The target is a protein from Pseudomonadota that contains a lysozyme inhibitor LprI-like N-terminal domain. Its site combines a helical surface, where hydrophobic side chains lie among acidic ones, with neighbouring strands. The binder is a nanobody (VHH) of 118 residues.

Target sequence: MKMNIVNHTIGKTSLAILTSAAFMFPMLSWGAQNCDKPVNDFDGLYCLTKVYLEADKELNNSYSKLNKFLSSTQKSKLKRRQLAWMRDRNDQCSYHDEGGFYVNMDCATRTTIKRVNFLNERARECSAGSCRDSRLGE

Starting nanobody: EVQLVESGGGLVQPGGSLTLSCAASGFTFSSHFMAWYRQAPGKKRELVAGIDKDGKGNYMDSVKGRFTISRDNAKNSVYLQMNSLRAEDTAVYYCAAAFRRGDYSLYWGQGTLVTVSS

Co-folded model of the target and the binder:
Amino acid sequence: MKMNIVNHTIGKTSLAILTSAAFMFPMLSWGAQNCDKPVNDFDGLYCLTKVYLEADKELNNSYSKLNKFLSSTQKSKLKRRQLAWMRDRNDQCSYHDEGGFYVNMDCATRTTIKRVNFLNERARECSAGSCRDSRLGE
Amino acid sequence: EVQLVESGGGLVQPGGSLTLSCAASGFTFSSHFMAWYRQAPGKKRELVAGIDKDGKGNYMDSVKGRFTISRDNAKNSVYLQMNSLRAEDTAVYYCAAAFRRGDYSLYWGQGTLVTVSS
């Protein structure tokens, strides 16, 4: 019953590879801008799913990059917060109403991009020697 | 309650065939776009095939000519016929129901595992 977009990364070998996507994501920050006029529902879902999956890939990349600067205690703190954040994203972007259960793809994408930016900012701080433990729990 | 229950997954040799089924309940099936996604180990979930309310199928290039999506509105079911299977088709396959309320929203099934291996 509980199937959602984000659970597949918890407790799995998340192979977050890659790369140069950092310069592309600011330009594609919202899939809606690139997915405004789909020819049909298939193309619409393909576009929105692709944008979400790129954001999720960048999330894993940003998480891995930040971890490289962290002590084992800091890694544990970040992992706990990241798992809680994934639950928060699921709760925020999943809805029930009289029409049924659903996951809003724009919500999932927007919240993921916001988290990517947060993790990248922390990685810049930590790489510069200004790593603050309190920020890892935000 | 919306439910999507996939079945038909299993172990098959390269070149073999499988038919996946998805039984749907808890919503007006005939008015929804239905899709199959898959997630290979260590990879992200990806769209594979979709079928609109009128039964028109669409496919990603990686599966065109090998996979066929179909639906039976009387049985509230969607199917994926998979032929000429390859090792790279190994994945958990998820049924999805999509609708548009402003933005697109999805409901996912629990998935069924397909393993293509000698």

Numbering runs sequentially along each chain and follows no antibody scheme. In the starting complex, the target's helical residues D41, F42, L45 and Y46 meet the nanobody's CDR loops and framework, while the target strand from F101 to N104 runs alongside CDR3. All structures and outcomes here are computed predictions, with no binding measurements behind them. Each mutant is made from, and compared with, the best design so far, called the template.

What does the CDR3 edit Y104A do? It is predicted to be deleterious. The tyrosine hydrogen-bonds to target D41, lies against target G44, L45 and L48, and pairs its backbone with that of target M105. With alanine, the nanobody cannot be placed reliably on the target, perhaps because a methyl group is too short to reach the surface that the ring covers. The template keeps its tyrosine.

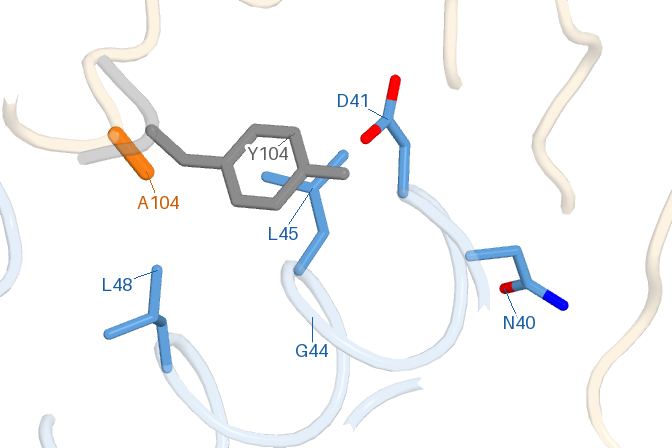
Y104A is shown with the old side chain in gray, the new one in orange, and target N40, D41, G44, L45 and L48 in blue. Throughout, dashed lines are the polar contacts of just the one model drawn; the text follows the consensus of the predictions, so the two can differ.

How does Y107L, further along CDR3, compare? It scores about level with the template and is not carried forward. The tyrosine rests on target F101, whereas leucine only grazes it. That ring contact seems to contribute little in this pose.

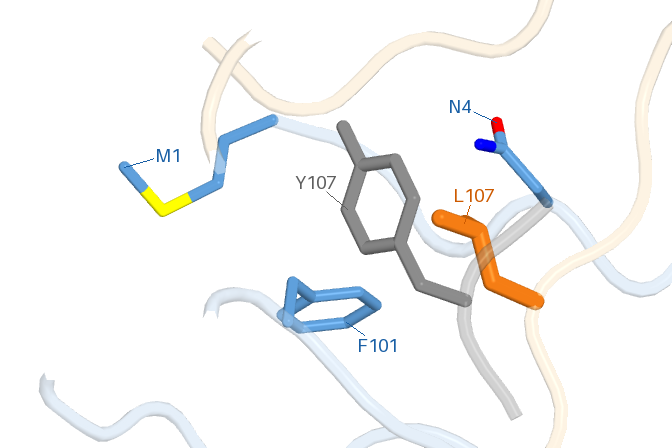
Y107L is drawn with target M1, N4 and F101.

What follows from G50F in CDR2? This mutant ranks lower. The glycine makes only glancing contact with target F42, and phenylalanine leaves the complex without a dependable predicted arrangement. Two aromatic rings can stack well, but they need space, which this position probably lacks.

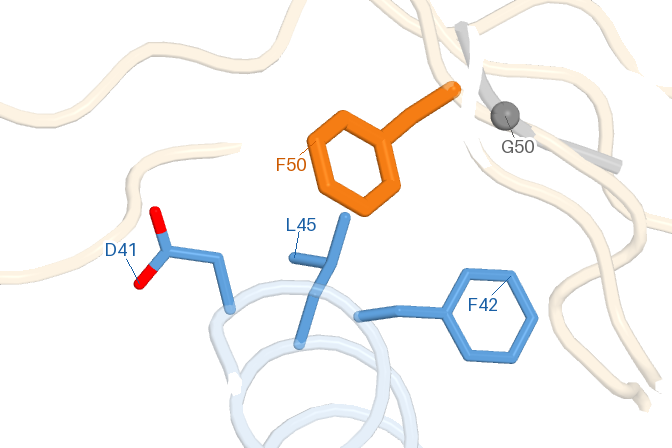
G50F appears beside target D41, F42 and L45.

How does the CDR3 edit L106N fare? It scores below the template. The leucine nestles against target L45 and M105, and its backbone hydrogen-bonds to that of target V103. The mutant's placement is uncertain. Asparagine is close to leucine in size, so a likely cause is polarity: an amide gives up water at a cost when its new neighbours are hydrophobic.

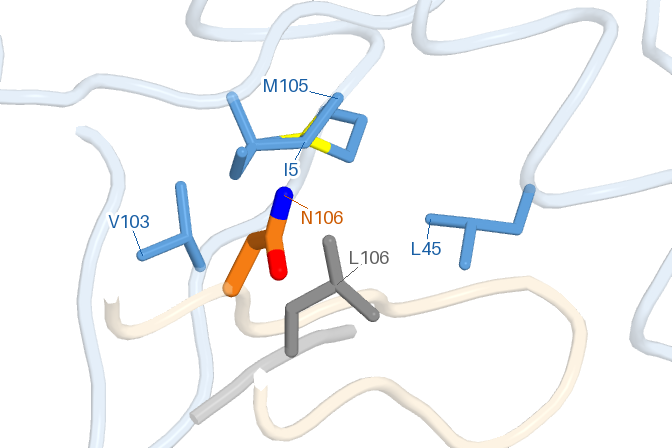
L106N is shown among target I5, L45, V103 and M105.

And L106M, at the same position? The edit is predicted to be neutral. Methionine preserves the contacts with target L45 and M105 and the backbone bond to target V103, suggesting that another hydrophobic chain of similar size can serve. Elsewhere, binder F27 meets target G99, and binder K44 lies near the like charge of target K57. Leucine stays in the template.

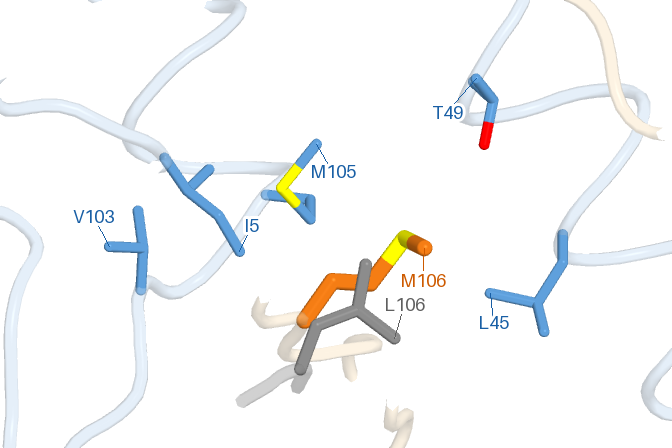
L106M is shown with target L45, T49, V103 and M105 nearby.

What happens with A98L, near the start of CDR3? The mutant ranks far higher and becomes the template. Alanine touches target L45, whereas leucine leans on target D41, and the whole pose shifts. Binder Y107 gains hydrogen bonds to target D97 and the backbone of target G100, and the backbone of binder Y104 gains one to target D106.

In exchange, binder V2 and Y37 lose their packing against target G100 and T49 respectively, and binder R101 loses its salt bridge to target D97. The benefit may come more from reseating CDR3 along the target's strands than from the leucine's own contact.

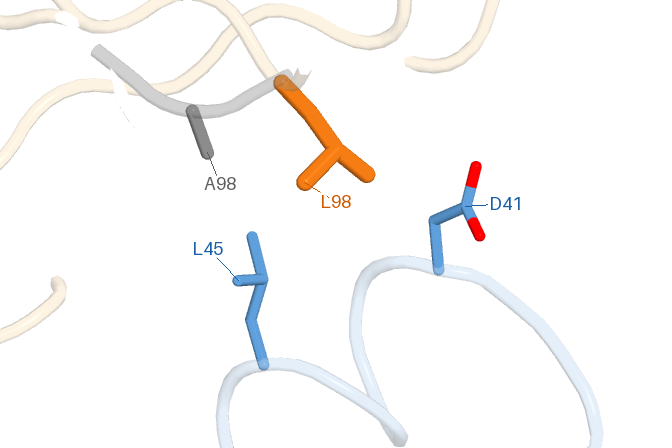
A98L is drawn next to target D41 and L45.

What is the effect of Y104W in CDR3 of this new template? It is predicted to be strongly deleterious. Tryptophan retains the tyrosine's contacts with target G44, L45 and L48 and the backbone bonds to target M105 and D106. It also reaches target P38 and D41, while binder Y37 settles against target T49 again. These contacts do not explain the drop, and they show that touching more of the target need not improve a design.

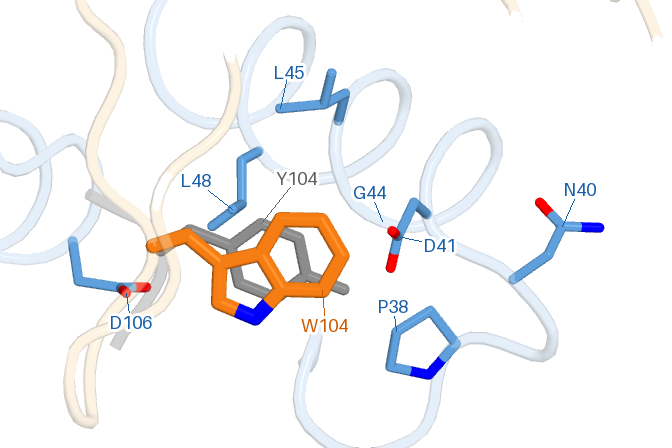
Y104W is shown amid target P38, D41, G44, L45, L48 and D106.

Where does the CDR2 edit G50A rank? It falls far below the template. Glycine just brushes target F42, and adding a single methyl group leaves no trustworthy model of the complex. Taken with the phenylalanine mutant, this suggests either very tight space or a backbone shape that only glycine adopts easily.

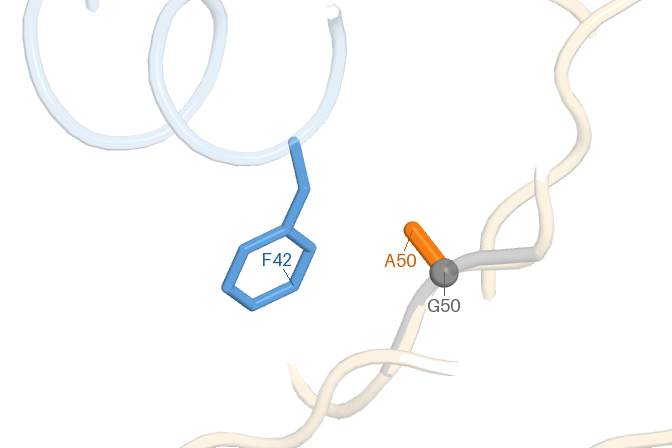
G50A is laid onto the template's pose, beside target F42.

What does R100N do in CDR3? The mutant scores far below the template. The arginine forms a salt bridge with target D41, and with asparagine no clear binding arrangement emerges. Being shorter and uncharged, asparagine cannot replace that ion pair, which plausibly helps hold the loop against the helix.

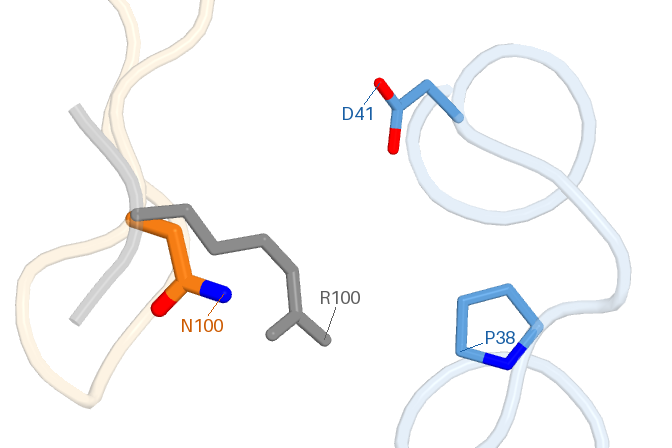
R100N appears with target P38 and D41.

How does the design respond to F33L in CDR1? It ranks much lower. The phenylalanine spans target D41, F42 and L45, at the heart of the helical patch, whereas the leucine mutant cannot be positioned with confidence. Both side chains are hydrophobic, so the breadth and flatness of the ring probably matter here.

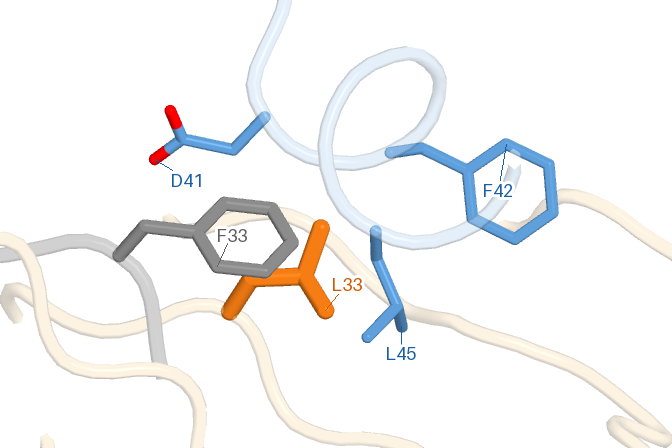
F33L is drawn with target D41, F42 and L45.

What about G50D in CDR2? This edit is predicted to be highly deleterious. Where glycine sits at the fringe of target F42, aspartate gives no settled complex. It adds both bulk and charge beside an aromatic ring, although the alanine mutant suggests that losing glycine is enough to account for the result.

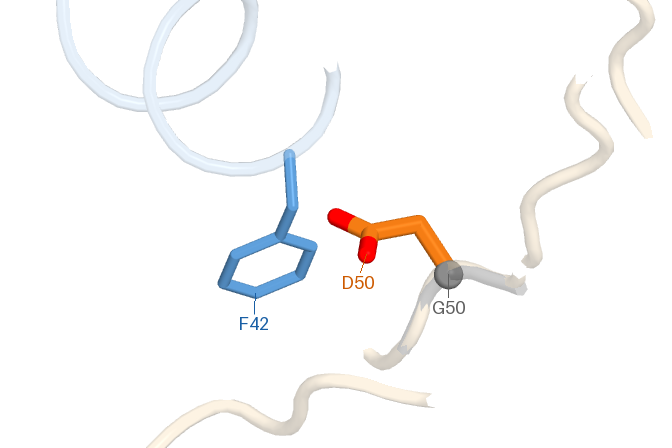
G50D is superimposed on the template's pose, with target F42.

Does H32T in CDR1 change the ranking? Hardly: it is predicted to be neutral, and the template keeps histidine. Neither side chain makes lasting contact with the target, although binder L98 picks up a contact with target L45 in the mutant. Compared with binder F33 next door, this position seems tolerant, probably because it lies outside the contact surface.

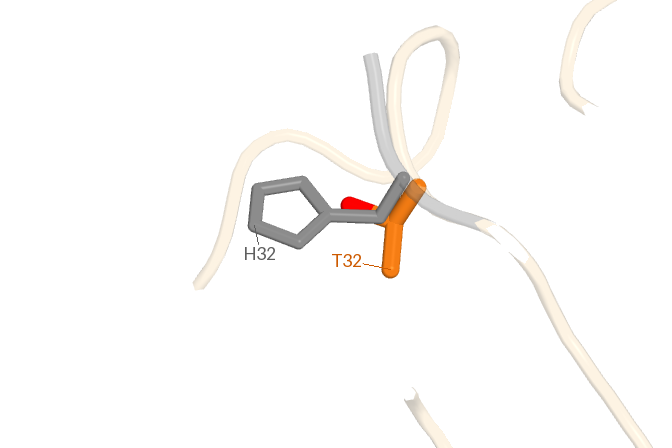
H32T is shown with no target residue close enough to draw.

What comes of Y104R in CDR3? It is predicted to be strongly beneficial, and this mutant, which also carries A98L, becomes the template. Arginine gives up the tyrosine's packing against target G44 and L45, but keeps the contact with target L48 and the backbone bonds to target M105 and D106. It also lies against target D106, forms a salt bridge with it, and hydrogen-bonds to the backbone of target C35.

Arginine offers a hydrocarbon stem for packing and a positive tip that donates hydrogen bonds. That combination appears to suit this boundary between hydrophobic and acidic surface better than alanine or either aromatic ring does.

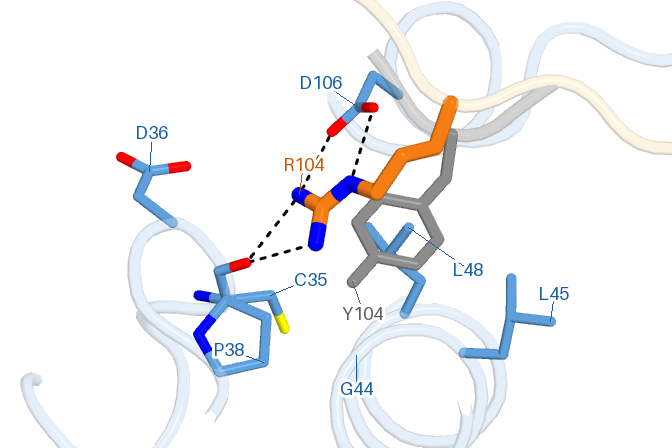
Y104R is shown with target C35, D36, G44, L45, L48 and D106.

How does the neighbouring CDR3 edit D103L fare? It scores far below the new template. The aspartate sits close to the like charge of target D106, but it also hydrogen-bonds to target N104 and forms a salt bridge with target R110. Leucine still touches target N104 and D106 and loses both polar links, while binder R45 gains a contact with target F101. Those links seem to be worth more than relief from the repulsion.

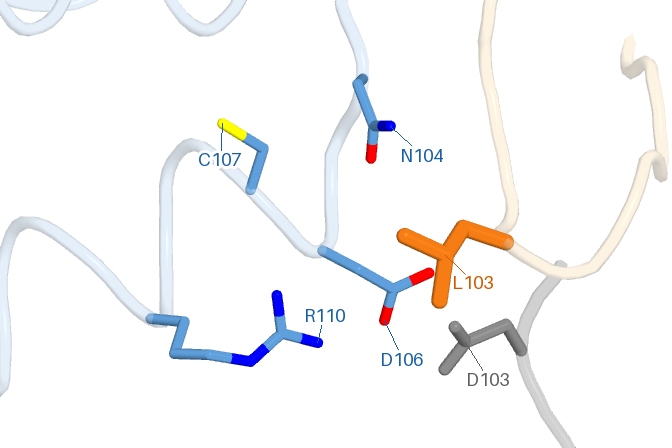
D103L is drawn near target N104, D106, C107 and R110.

What if the charge there is reversed, with D103R? The mutant ranks much lower than the template. Arginine forms salt bridges with target D36 and D106, and binder R101 now touches and hydrogen-bonds to target Y102. However, the aspartate's bonds to target N104 and R110 are gone. Leucine loses the same pair, which suggests that these particular partners matter and that new ion pairs nearby do not make up for them.

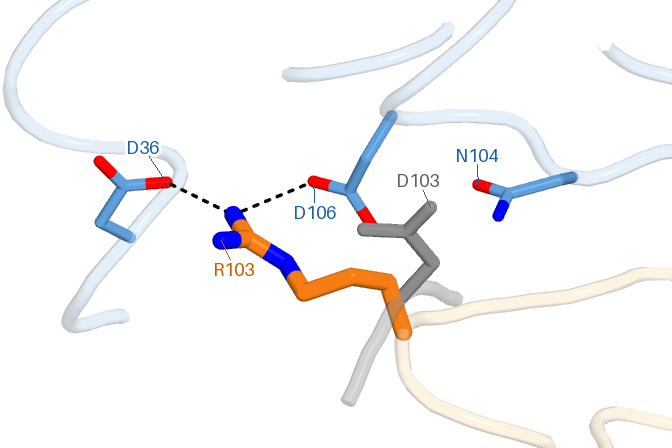
D103R is shown with target D36, N104 and D106, the old binder laid onto the new pose.

What is the result of L106R in CDR3? The edit is predicted to be severely deleterious. Leucine fits against target L45 and M105 and pairs its backbone with target V103, while the arginine mutant has no reliable placement. A charge is probably costly to bury in this hydrophobic spot, in keeping with the tolerance of methionine and the penalty for asparagine.

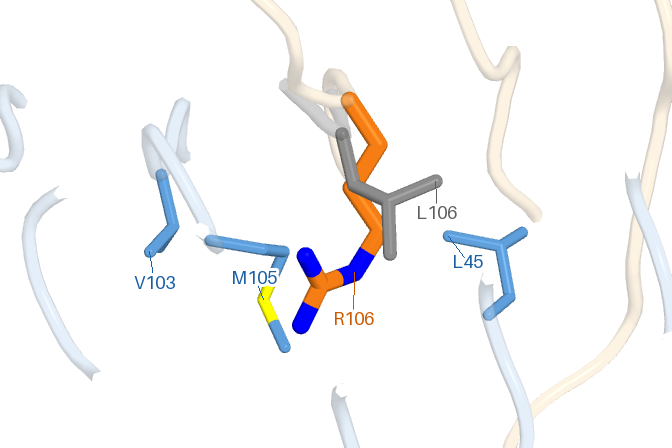
L106R is laid onto the template's pose, among target L45, V103 and M105.

How does G50R in CDR2 compare? It scores far below the template. Glycine's faint contact with target F42 gives way to a complex too uncertain to interpret. Small, aromatic, acidic and basic replacements all rank lower here, which points to a constraint of space or backbone shape more than one of charge.

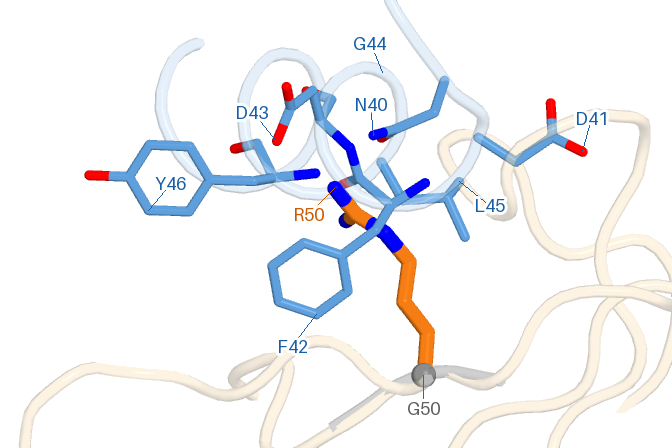
G50R is overlaid on the template's pose, with target D41, F42, D43, L45 and Y46.

The best design overall carries A98L and Y104R. It ranks far higher than the starting nanobody, and its interface is predicted with confidence.

Its sequence is: EVQLVESGGGLVQPGGSLTLSCAASGFTFSSHFMAWYRQAPGKKRELVAGIDKDGKGNYMDSVKGRFTISRDNAKNSVYLQMNSLRAEDTAVYYCAALFRRGDRSLYWGQGTLVTVSS

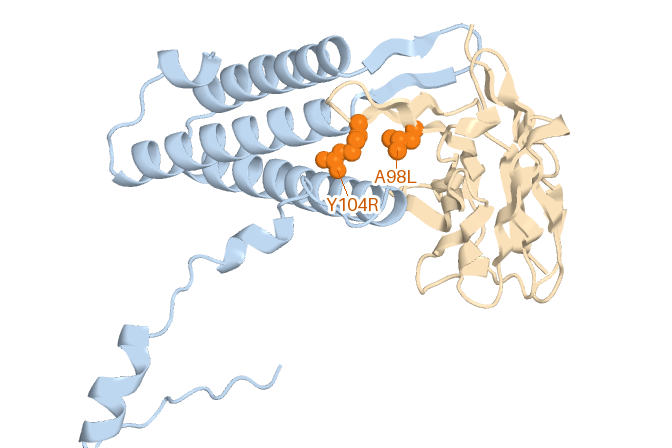
The whole final complex is shown with the target in pale blue, the binder in pale orange, and the side chains changed by A98L and Y104R as orange spheres.

The predictions favor a binder that covers the target's hydrophobic helical patch while pairing backbone to backbone along its strand. On the patch, binder F33, L47, N58 and M60 gather around target F42, and position 33 does better with its aromatic ring than with leucine. Along the strand and just beyond it, binder W108, L106 and R104 bond to the backbones of target F101, V103 and M105 respectively. Binder position 106 calls for a hydrophobic chain such as leucine or methionine. Leucine is preferred to alanine at binder position 98, giving a pose in which binder Y107 hydrogen-bonds to target D97 and G100.

Around this core, the predictions favor precisely placed charges: binder R100 for target D41, binder R104 for target D106 and the C35 backbone, and binder D103 for target N104 and R110. On the binder, they disfavor replacing G50, putting a polar or charged group at 106, trading R100 for asparagine, exchanging D103 for leucine or arginine, and using alanine or tryptophan at 104.